Side-chain replacements in an antibody Fv against the putative RNase AF_2433

The target was the putative RNase AF_2433 from Archaeoglobus fulgidus, with the sequence: MRRERYLEKIEYIVEALSEIPERVKTPIEVSGVFYNLLTSIESAMDISAMLVKDLGGRVEDDYSNVEMLKELGIIDEELAEGLKKCNGLRNWLVHRYNRVDKELVLSSVEEVKALLLKFIQRVEDVLEKIEP

The starting Fv, numbered sequentially along each of VH and VL, was: VH: EVQLVQSGAEVKKPGESLKISCKGSGYISFIQIMAWVRQMPGKGLEWMGMIYVDISQARYSPSFQGQVTISADKSITTAYLQWSSLKASDTAMYYCARLDFALDGVYAYWGQGTLVTVSS VL: DIVMTQTPLSSPVTLGQPASISCRSSQSLVDSSGNNWLSWLQQRPGQPPRLLIYKASNRFSGVPDRFSGSGAGTDFTLKISRVEAEDVGVYYCMQELQIPPTFGGGTKVEIK

Here is the predicted structure of the unmutated complex.
Amino acid sequence: MRRERYLEKIEYIVEALSEIPERVKTPIEVSGVFYNLLTSIESAMDISAMLVKDLGGRVEDDYSNVEMLKELGIIDEELAEGLKKCNGLRNWLVHRYNRVDKELVLSSVEEVKALLLKFIQRVEDVLEKIEP
Amino acid sequence: EVQLVQSGAEVKKPGESLKISCKGSGYISFIQIMAWVRQMPGKGLEWMGMIYVDISQARYSPSFQGQVTISADKSITTAYLQWSSLKASDTAMYYCARLDFALDGVYAYWGQGTLVTVSS
Amino acid sequence: DIVMTQTPLSSPVTLGQPASISCRSSQSLVDSSGNNWLSWLQQRPGQPPRLLIYKASNRFSGVPDRFSGSGAGTDFTLKISRVEAEDVGVYYCMQELQIPPTFGGGTKVEIK
Repeated sequence: MRRERYLEKIEYIVEALSEIPERVKTPIEVSGVFYNLLTSIESAMDISAMLVKDLGGRVEDDYSNVEMLKELGIIDEELAEGLKKCNGLRNWLVHRYNRVDKELVLSSVEEVKALLLKFIQRVEDVLEKIEP
Repeated sequence: EVQLVQSGAEVKKPGESLKISCKGSGYISFIQIMAWVRQMPGKGLEWMGMIYVDISQARYSPSFQGQVTISADKSITTAYLQWSSLKASDTAMYYCARLDFALDGVYAYWGQGTLVTVSS
Repeated sequence: DIVMTQTPLSSPVTLGQPASISCRSSQSLVDSSGNNWLSWLQQRPGQPPRLLIYKASNRFSGVPDRFSGSGAGTDFTLKISRVEAEDVGVYYCMQELQIPPTFGGGTKVEIK
């Protein structure tokens, strides 16, 4: 059943976010935060693509999939914009420079966590409506 | 939507200090990176540096390292550009700009500019 | 630093006719995913810079569809399909691949 695949992705995000420490002091800890931010955002984009497909939409790039969820009424405009910004942050961190931008990693933790947890709650609400 | 509002024009003499500001308004609750760009009279654009507003940490173009100080006050969403001792060659228009991460982190938003005139 | 070279320096254009502006970088602007980190800015007389195109070919919100960007690697082009009076100004290319980001010298578009 498709529901089990959603729950697997959701559990991955929750676990990745829970592993981020309150205080980050060492380069290894920064690398761990970087990895957990990237993988949690990637899983959220995977969930977006899965929802678009399961709701009869056309799966495209990650930005378009998030926009489609807004158009389908699954997420509101504020959450859609936040998720697009999370996706852009991931792309900036991975693709633009030869080194990890430690300052950006550390400055992004609280807002990314808040946005992804809000998205997860919305996804869980949709799944309950489809198959209680 | 997002607006960047800069402090007003300044007329100064060589050797004076100056601090100009750029305040973000609208919906700007996501991670803030703000930059300063200089345009000398009749010339093109030069990126001076940026600040990670959330952690108050600046990064400078090599051409401007040690020439200016970039700072921020997160509580009022404001970035600053400051000189300890102005020179006539600092006469220019100064723009602030902000990244939009929904566009993969490009400079999408620009302030109206602050004209700084330094003359004896 | 990545050097950005724009041509022409000035582009006088008859209203309703096309304009084409070229930008060349001293290094490739391609990232590991194949994205080209080149933006085009418009600066109308007496106004701040305004984003037109990002990542070589993506039109920013509110930018008319007569503006289009193309190119890859080291060579990029901004086209205005039909120049209007409000398109007068200076156009800059900007690389955003590396810090410091750097600008072309500008191309002045004017009505002849």

All structures and all statements about binding below came from computation rather than from experiment.

The first candidate combined VH Y52W with VH A102E, and the pair weakened predicted affinity for the target. In CDR-H2, the tyrosine had hydrogen-bonded to target D101 and rested against E103 and L104, whereas tryptophan lost that bond and lay against target W92, Y97 and L104. In CDR-H3, the glutamate brought a negative charge close to target E81, and the backbone bond to target Y63 disappeared. Either change could have been responsible, and the starting Fv remained the parent sequence.

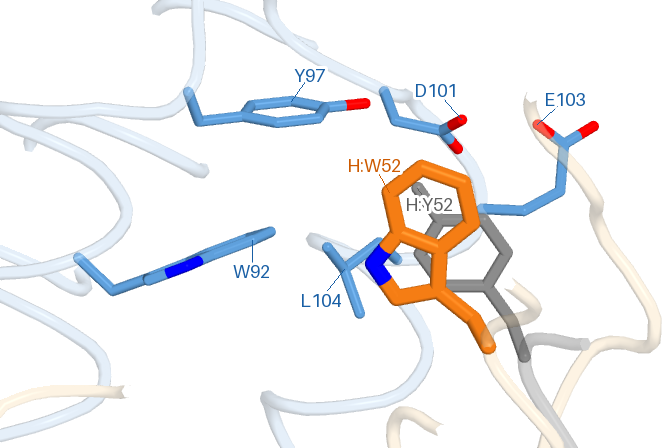
VH Y52W among target W92, Y97, D101, E103 and L104, with the old side chain in gray, the new one in orange and target residues in blue. Here and below, any dashes link polar atoms that lie close in one sampled model; the text counts only contacts that most of the models share.

With VH D104W, the Fv was predicted to be a far poorer binder than the parent sequence. This CDR-H3 aspartate had fitted against target Y63 and N91 and hydrogen-bonded to both. With tryptophan, the complex could not be modelled reliably. A bulky indole cannot accept hydrogen bonds as a carboxylate does, which suggested that the site needed a compact polar group.

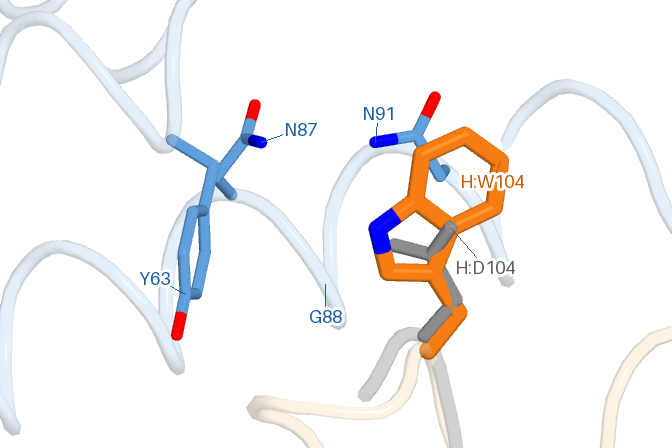
VH D104W with target Y63, N87, G88 and N91.

According to the model, VH I31V together with VL E96L probably left recognition of the target intact. The shorter valine in CDR-H1 still met target S108 but no longer reached L89, while VH F30 gained contact with target V112. VL position 96, in CDR-L3, bonded to target R96 through its backbone, which leucine also supplied. Neither replacement was adopted from this candidate.

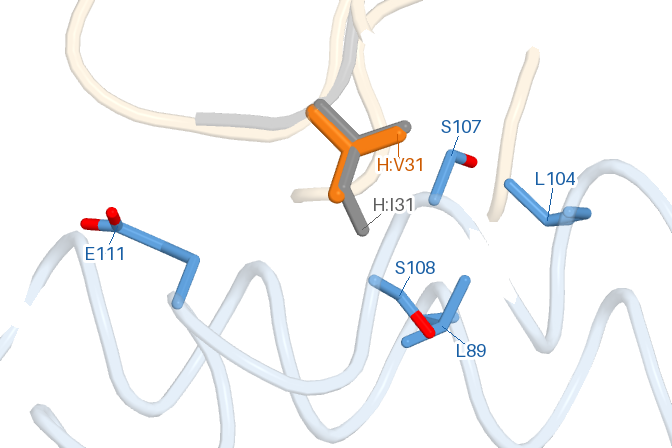
VH I31V with target L89, L104, S107, S108 and E111.

When VH S29N and VH I31V were assessed together, the binder outperformed the parent sequence in the prediction. The asparagine only grazed target E111, as the serine had. The valine gave up target L89, settled against S107 and S108, and formed a backbone hydrogen bond to E111. CDR-H1 may thus have sat better on this helix, although the gain could not be assigned to either replacement alone. This candidate became the parent sequence.

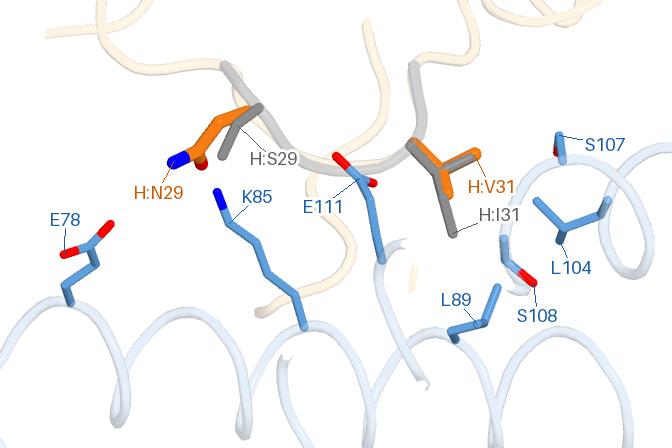
VH S29N and VH I31V with target residues including L89, S107, S108 and E111.

The replacement VH D104L greatly weakened predicted affinity. The aspartate had hydrogen-bonded to target Y63 and N91, with backbone bonds to Y63 and R96, but the leucine variant had no dependable placement on the target. Because leucine is close to aspartate in size and branching, the result pointed to a need for polar chemistry as well as fit.

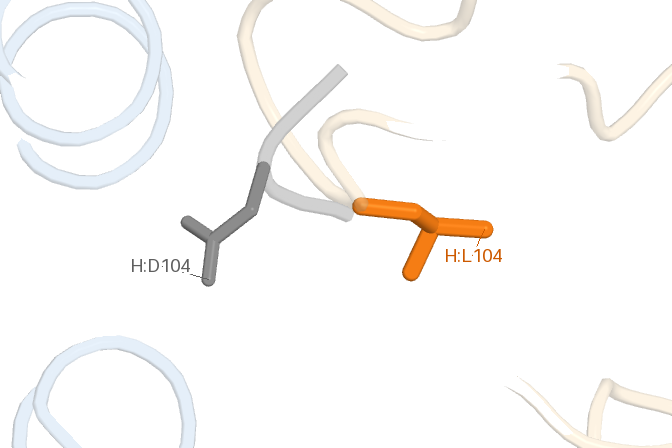
VH D104L, with the old binder laid onto the new pose and no target residue near enough to draw.

Carrying VH Q57L and VH D104E, the next candidate was expected to bind more poorly than the parent sequence. Leucine in CDR-H2 touched target E103, as glutamine had. The glutamate preserved the hydrogen bonds to target Y63 and N91 and reached G88, but the backbone bond to Y63 was lost. Its extra methylene may have displaced the loop, though a cost from VH Q57L could not be excluded.

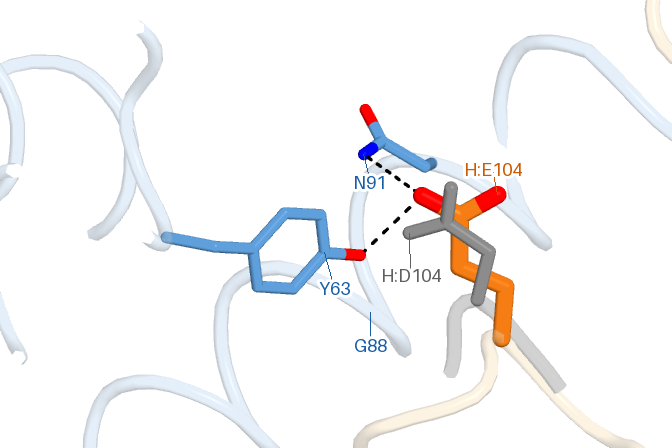
VH D104E with target Y63, G88 and N91.

In the model, VL E96Y probably made no difference to recognition of the target. Tyrosine kept the backbone hydrogen bond to target R96, as leucine had earlier. Since acidic, aliphatic and aromatic residues all made this bond, the side chain appeared to matter little. The parent sequence was retained.

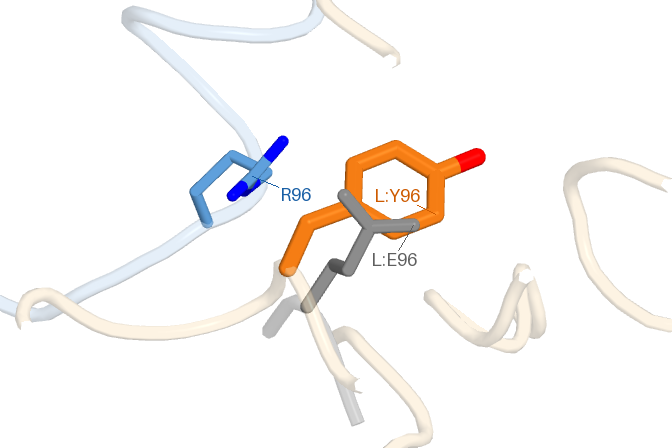
VL E96Y beside target R96.

On assessment of VH R59Y, the binder fell far short of the parent sequence in computed binding. The CDR-H2 arginine had made no persistent contact, whereas tyrosine hydrogen-bonded to target Y97 and D101. However, VH Y52 lost its own bond to target D101, VH V31 its backbone bond to target E111, and VH F30 its contact with target L115. The new bonds may have come at the cost of the wider fit, but the contacts did not account for so large a loss.

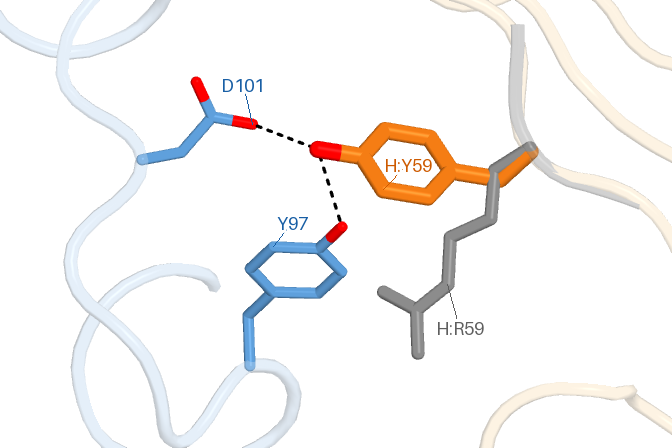
VH R59Y with target Y97 and D101, the old binder laid onto the new pose.

VH F30E lowered the affinity predicted for the target. The CDR-H1 phenylalanine had covered target K85, C86, L89 and L115, a largely nonpolar patch formed by helical residues. Glutamate made a salt bridge with target K85 but left the rest of the patch. A charge pair, which competes with water, apparently could not make up for the burial of an aromatic ring.

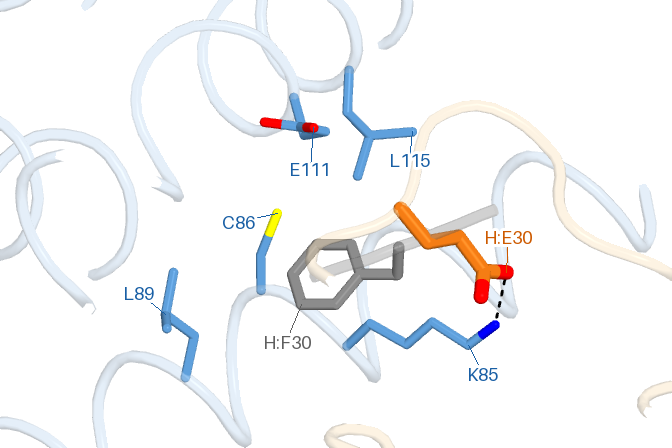
VH F30E with target K85, C86, L89, E111 and L115.

With VL L97W, the modelled binder was likely on par with the parent sequence. Leucine in CDR-L3 had only brushed target H95, R96 and Y97, and the larger tryptophan lay firmly against R96 and Y97. The added contact brought no evident benefit, and the replacement was not kept.

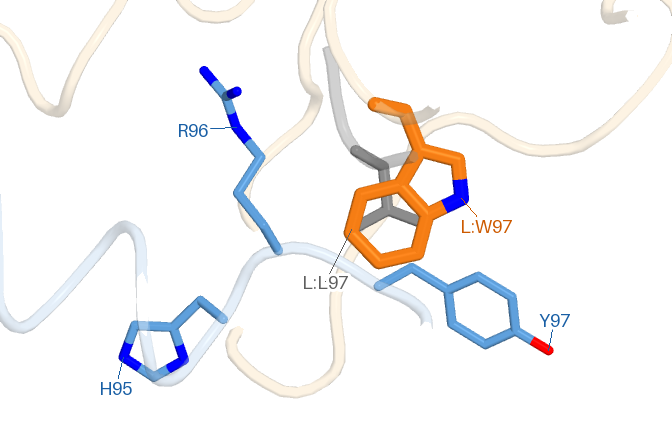
VL L97W with target H95, R96 and Y97.

The model indicated that VH D54Q with VH D104T probably impaired recognition severely. VH D54, in CDR-H2, had touched target S107, and VH D104 had bonded to target Y63 and N91, but no trustworthy arrangement emerged for the new candidate. Threonine is polar, yet shorter than aspartate and uncharged. The earlier results made VH D104T the likelier cause, without isolating it.

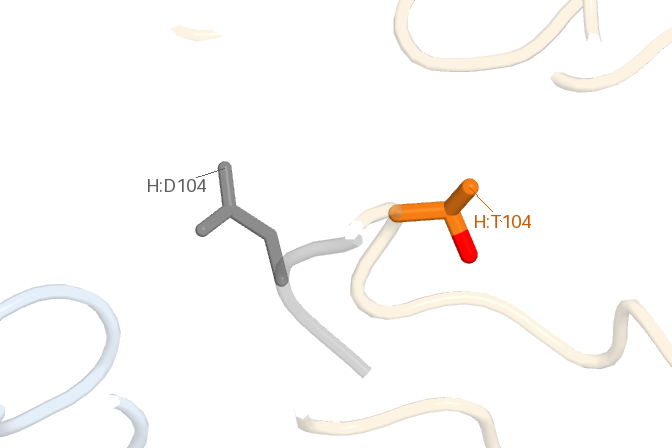
VH D104T, with the old binder superposed on the new pose and no target residue within drawing range.

Assessed with VH V31N, VH A102E, VH G105W and VL W37Y, the binder was predicted to underperform the parent sequence by a wide margin. Previously, VH V31 had lain against target S107 and S108, the backbones of VH A102 and VH G105 had bonded to target Y63 and R96 respectively, and VL W37 had leaned on target R96. The new complex was too uncertain to interpret. Tryptophan in place of glycine could have distorted CDR-H3, but any of the replacements might have contributed.

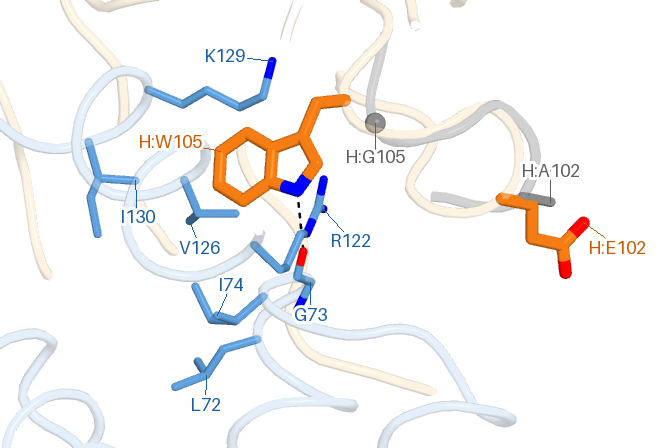
VH G105W and VH A102E, the old binder laid onto the new pose, with target residues including L72, I74, R122, V126 and K129.

VH D54N improved predicted affinity for the target. The asparagine stayed against target S107 and added a hydrogen bond to its backbone. An amide can donate a hydrogen bond where a carboxylate of similar size cannot, which plausibly explained the gain. The backbone bond from VH V31 to target E111 was lost, and so seemed dispensable. This candidate became the parent sequence.

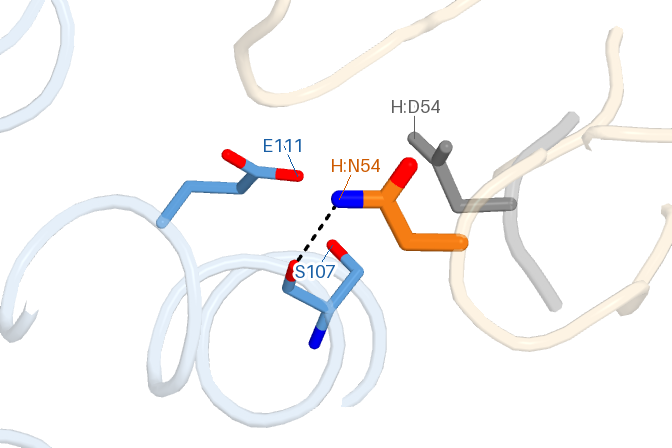
VH D54N with target S107 and E111.

A candidate bearing VH I28T, VH V31I, VH Y52D and VL I99E was predicted to bind about as well as the parent sequence. The threonine withdrew from target E78 and E81, while the isoleucine added target L104. The aspartate lost the tyrosine's bond to target D101, but VH Q57 formed one instead. In CDR-L3, the glutamate bonded to target Y97 and, through its backbone, to N98. Gains and losses may have cancelled, and the set was not carried forward.

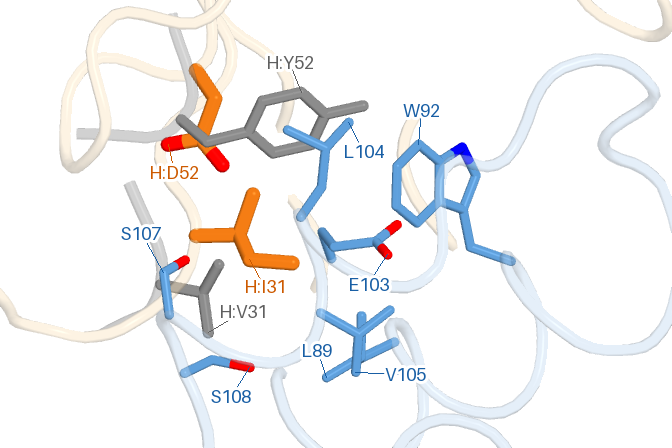
VH V31I and VH Y52D with target residues including L89, W92, E103, L104 and S108.

Together, VH D100E, VL W37Q, VL E96L and VL I99E slightly improved predicted affinity. In CDR-H3, VH E100 kept the salt bridge to target K85 without the aspartate's close approach to the like-charged target E81. In CDR-L1, VL Q37 hydrogen-bonded to target R96, which tryptophan had only rested against. VL L96 kept its backbone bond to that arginine, and VL E99 made no lasting contact. Reduced repulsion and the new bond were both plausible contributors, although neither was tested alone. The whole set entered the parent sequence.

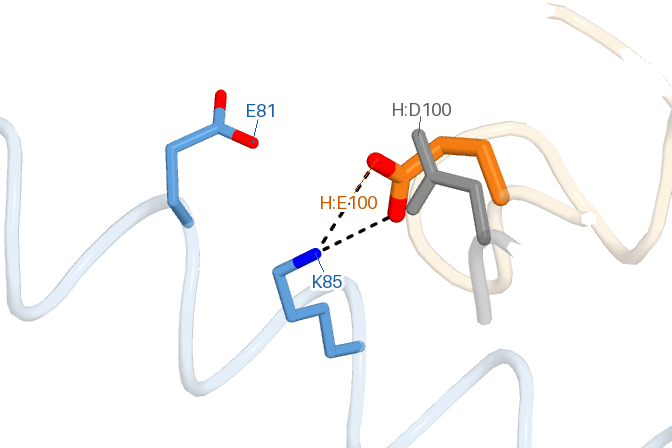
VH D100E with target E81 and K85.

VH Q57A gave what was likely a poorer binder than the parent sequence, as modelled. The glutamine had by then been lying against target D101 and hydrogen-bonding to it, whereas alanine only skimmed target E103. VH I33 and VH Y52 also lost contacts with target W92, suggesting that the long polar side chain had helped to seat this part of VH.

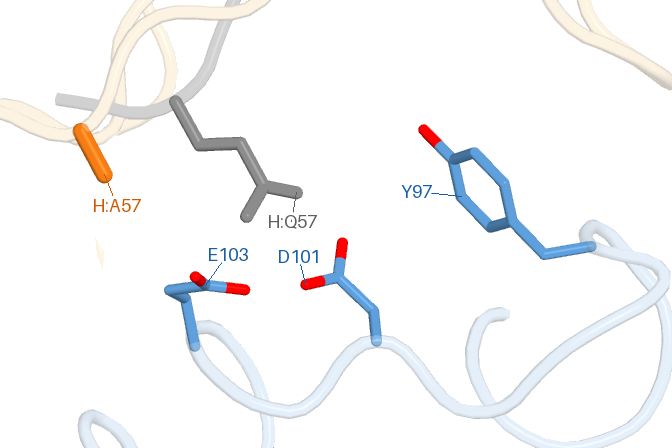
VH Q57A with target Y97, D101 and E103.

By the model's account, VH S56G probably preserved recognition of the target. Neither serine nor glycine at this CDR-H2 position engaged the target consistently. Contacts shifted elsewhere without evident net effect, as VH F30 gained target V112 and L115 while VH I33 and VH Y52 lost contacts with target W92. The serine was kept.

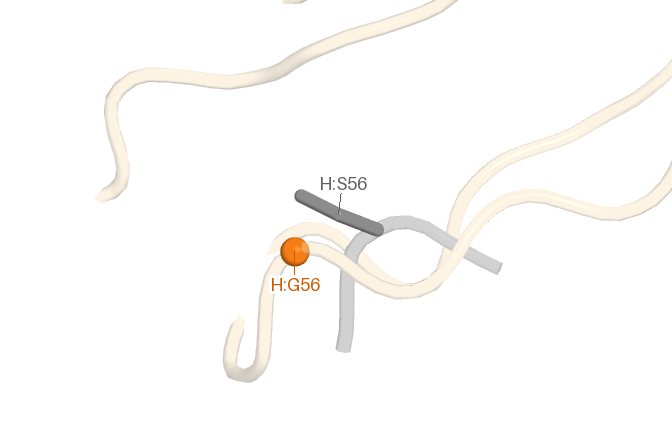
VH S56G, with no target residue close enough to be shown.

When VH F30K and VL K55L were assessed, the binder greatly underperformed the parent sequence in the prediction. The new lysine left target K85, C86 and L89, where the ring had sat, and formed a salt bridge with target E110. In CDR-L2, leucine lost the old lysine's marginal contact with target Y63. As with VH F30E, exchanging nonpolar burial for a charge pair seemed the likely fault, though the two replacements were not separated.

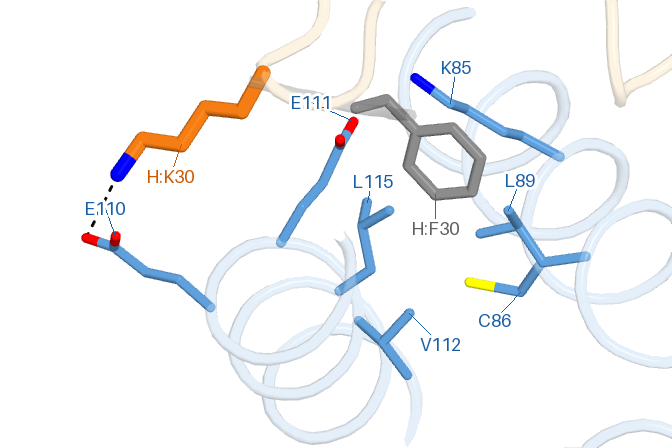
VH F30K with target residues including K85, C86, L89, E110 and E111.

The best design overall carried VH S29N, I31V, D54N and D100E with VL W37Q, E96L and I99E. Its interface was modelled with confidence, and it was predicted to bind far better than the starting Fv. Its sequence was: VH: EVQLVQSGAEVKKPGESLKISCKGSGYINFVQIMAWVRQMPGKGLEWMGMIYVNISQARYSPSFQGQVTISADKSITTAYLQWSSLKASDTAMYYCARLEFALDGVYAYWGQGTLVTVSS VL: DIVMTQTPLSSPVTLGQPASISCRSSQSLVDSSGNNQLSWLQQRPGQPPRLLIYKASNRFSGVPDRFSGSGAGTDFTLKISRVEAEDVGVYYCMQLLQEPPTFGGGTKVEIK

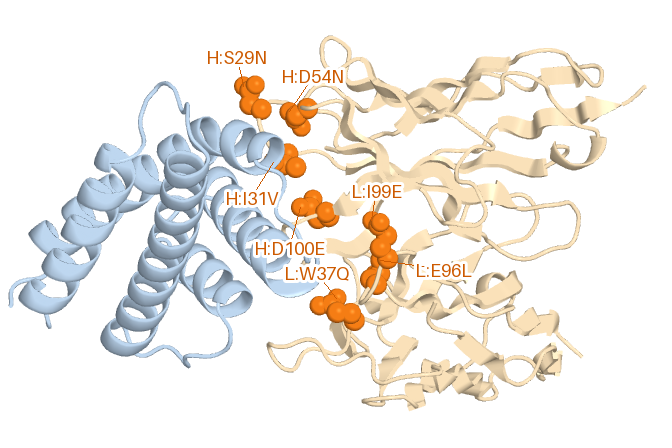
The whole final complex, with the target in pale blue, the binder in pale orange and side chains that differ from the start as orange spheres.

The predictions favored an interface carried mainly by VH. The clearest preference was for aspartate at VH 104, bonded to target Y63 and N91, since every candidate that altered it fared worse. Phenylalanine was favored over charged residues at VH 30, against target C86 and L89. Nearby, VH V31, I33, L99 and F101 covered the nonpolar surface around target L89, W92 and L104, although of these only VH 31 was varied.

Around this core, the predictions favored amides at VH 54 and VH 57, the latter bonding to target D101. With less certainty, they favored glutamate at VH 100 for target K85 and glutamine at VL 37 for target R96. VH 56, VL 96 and VL 97 tolerated the replacements tried. The changes to avoid were loss of the VH 104 aspartate, charge at VH 30, alanine at VH 57, tyrosine at VH 59 and, on the evidence of combined replacements only, glutamate at VH 102 or bulk at VH 105.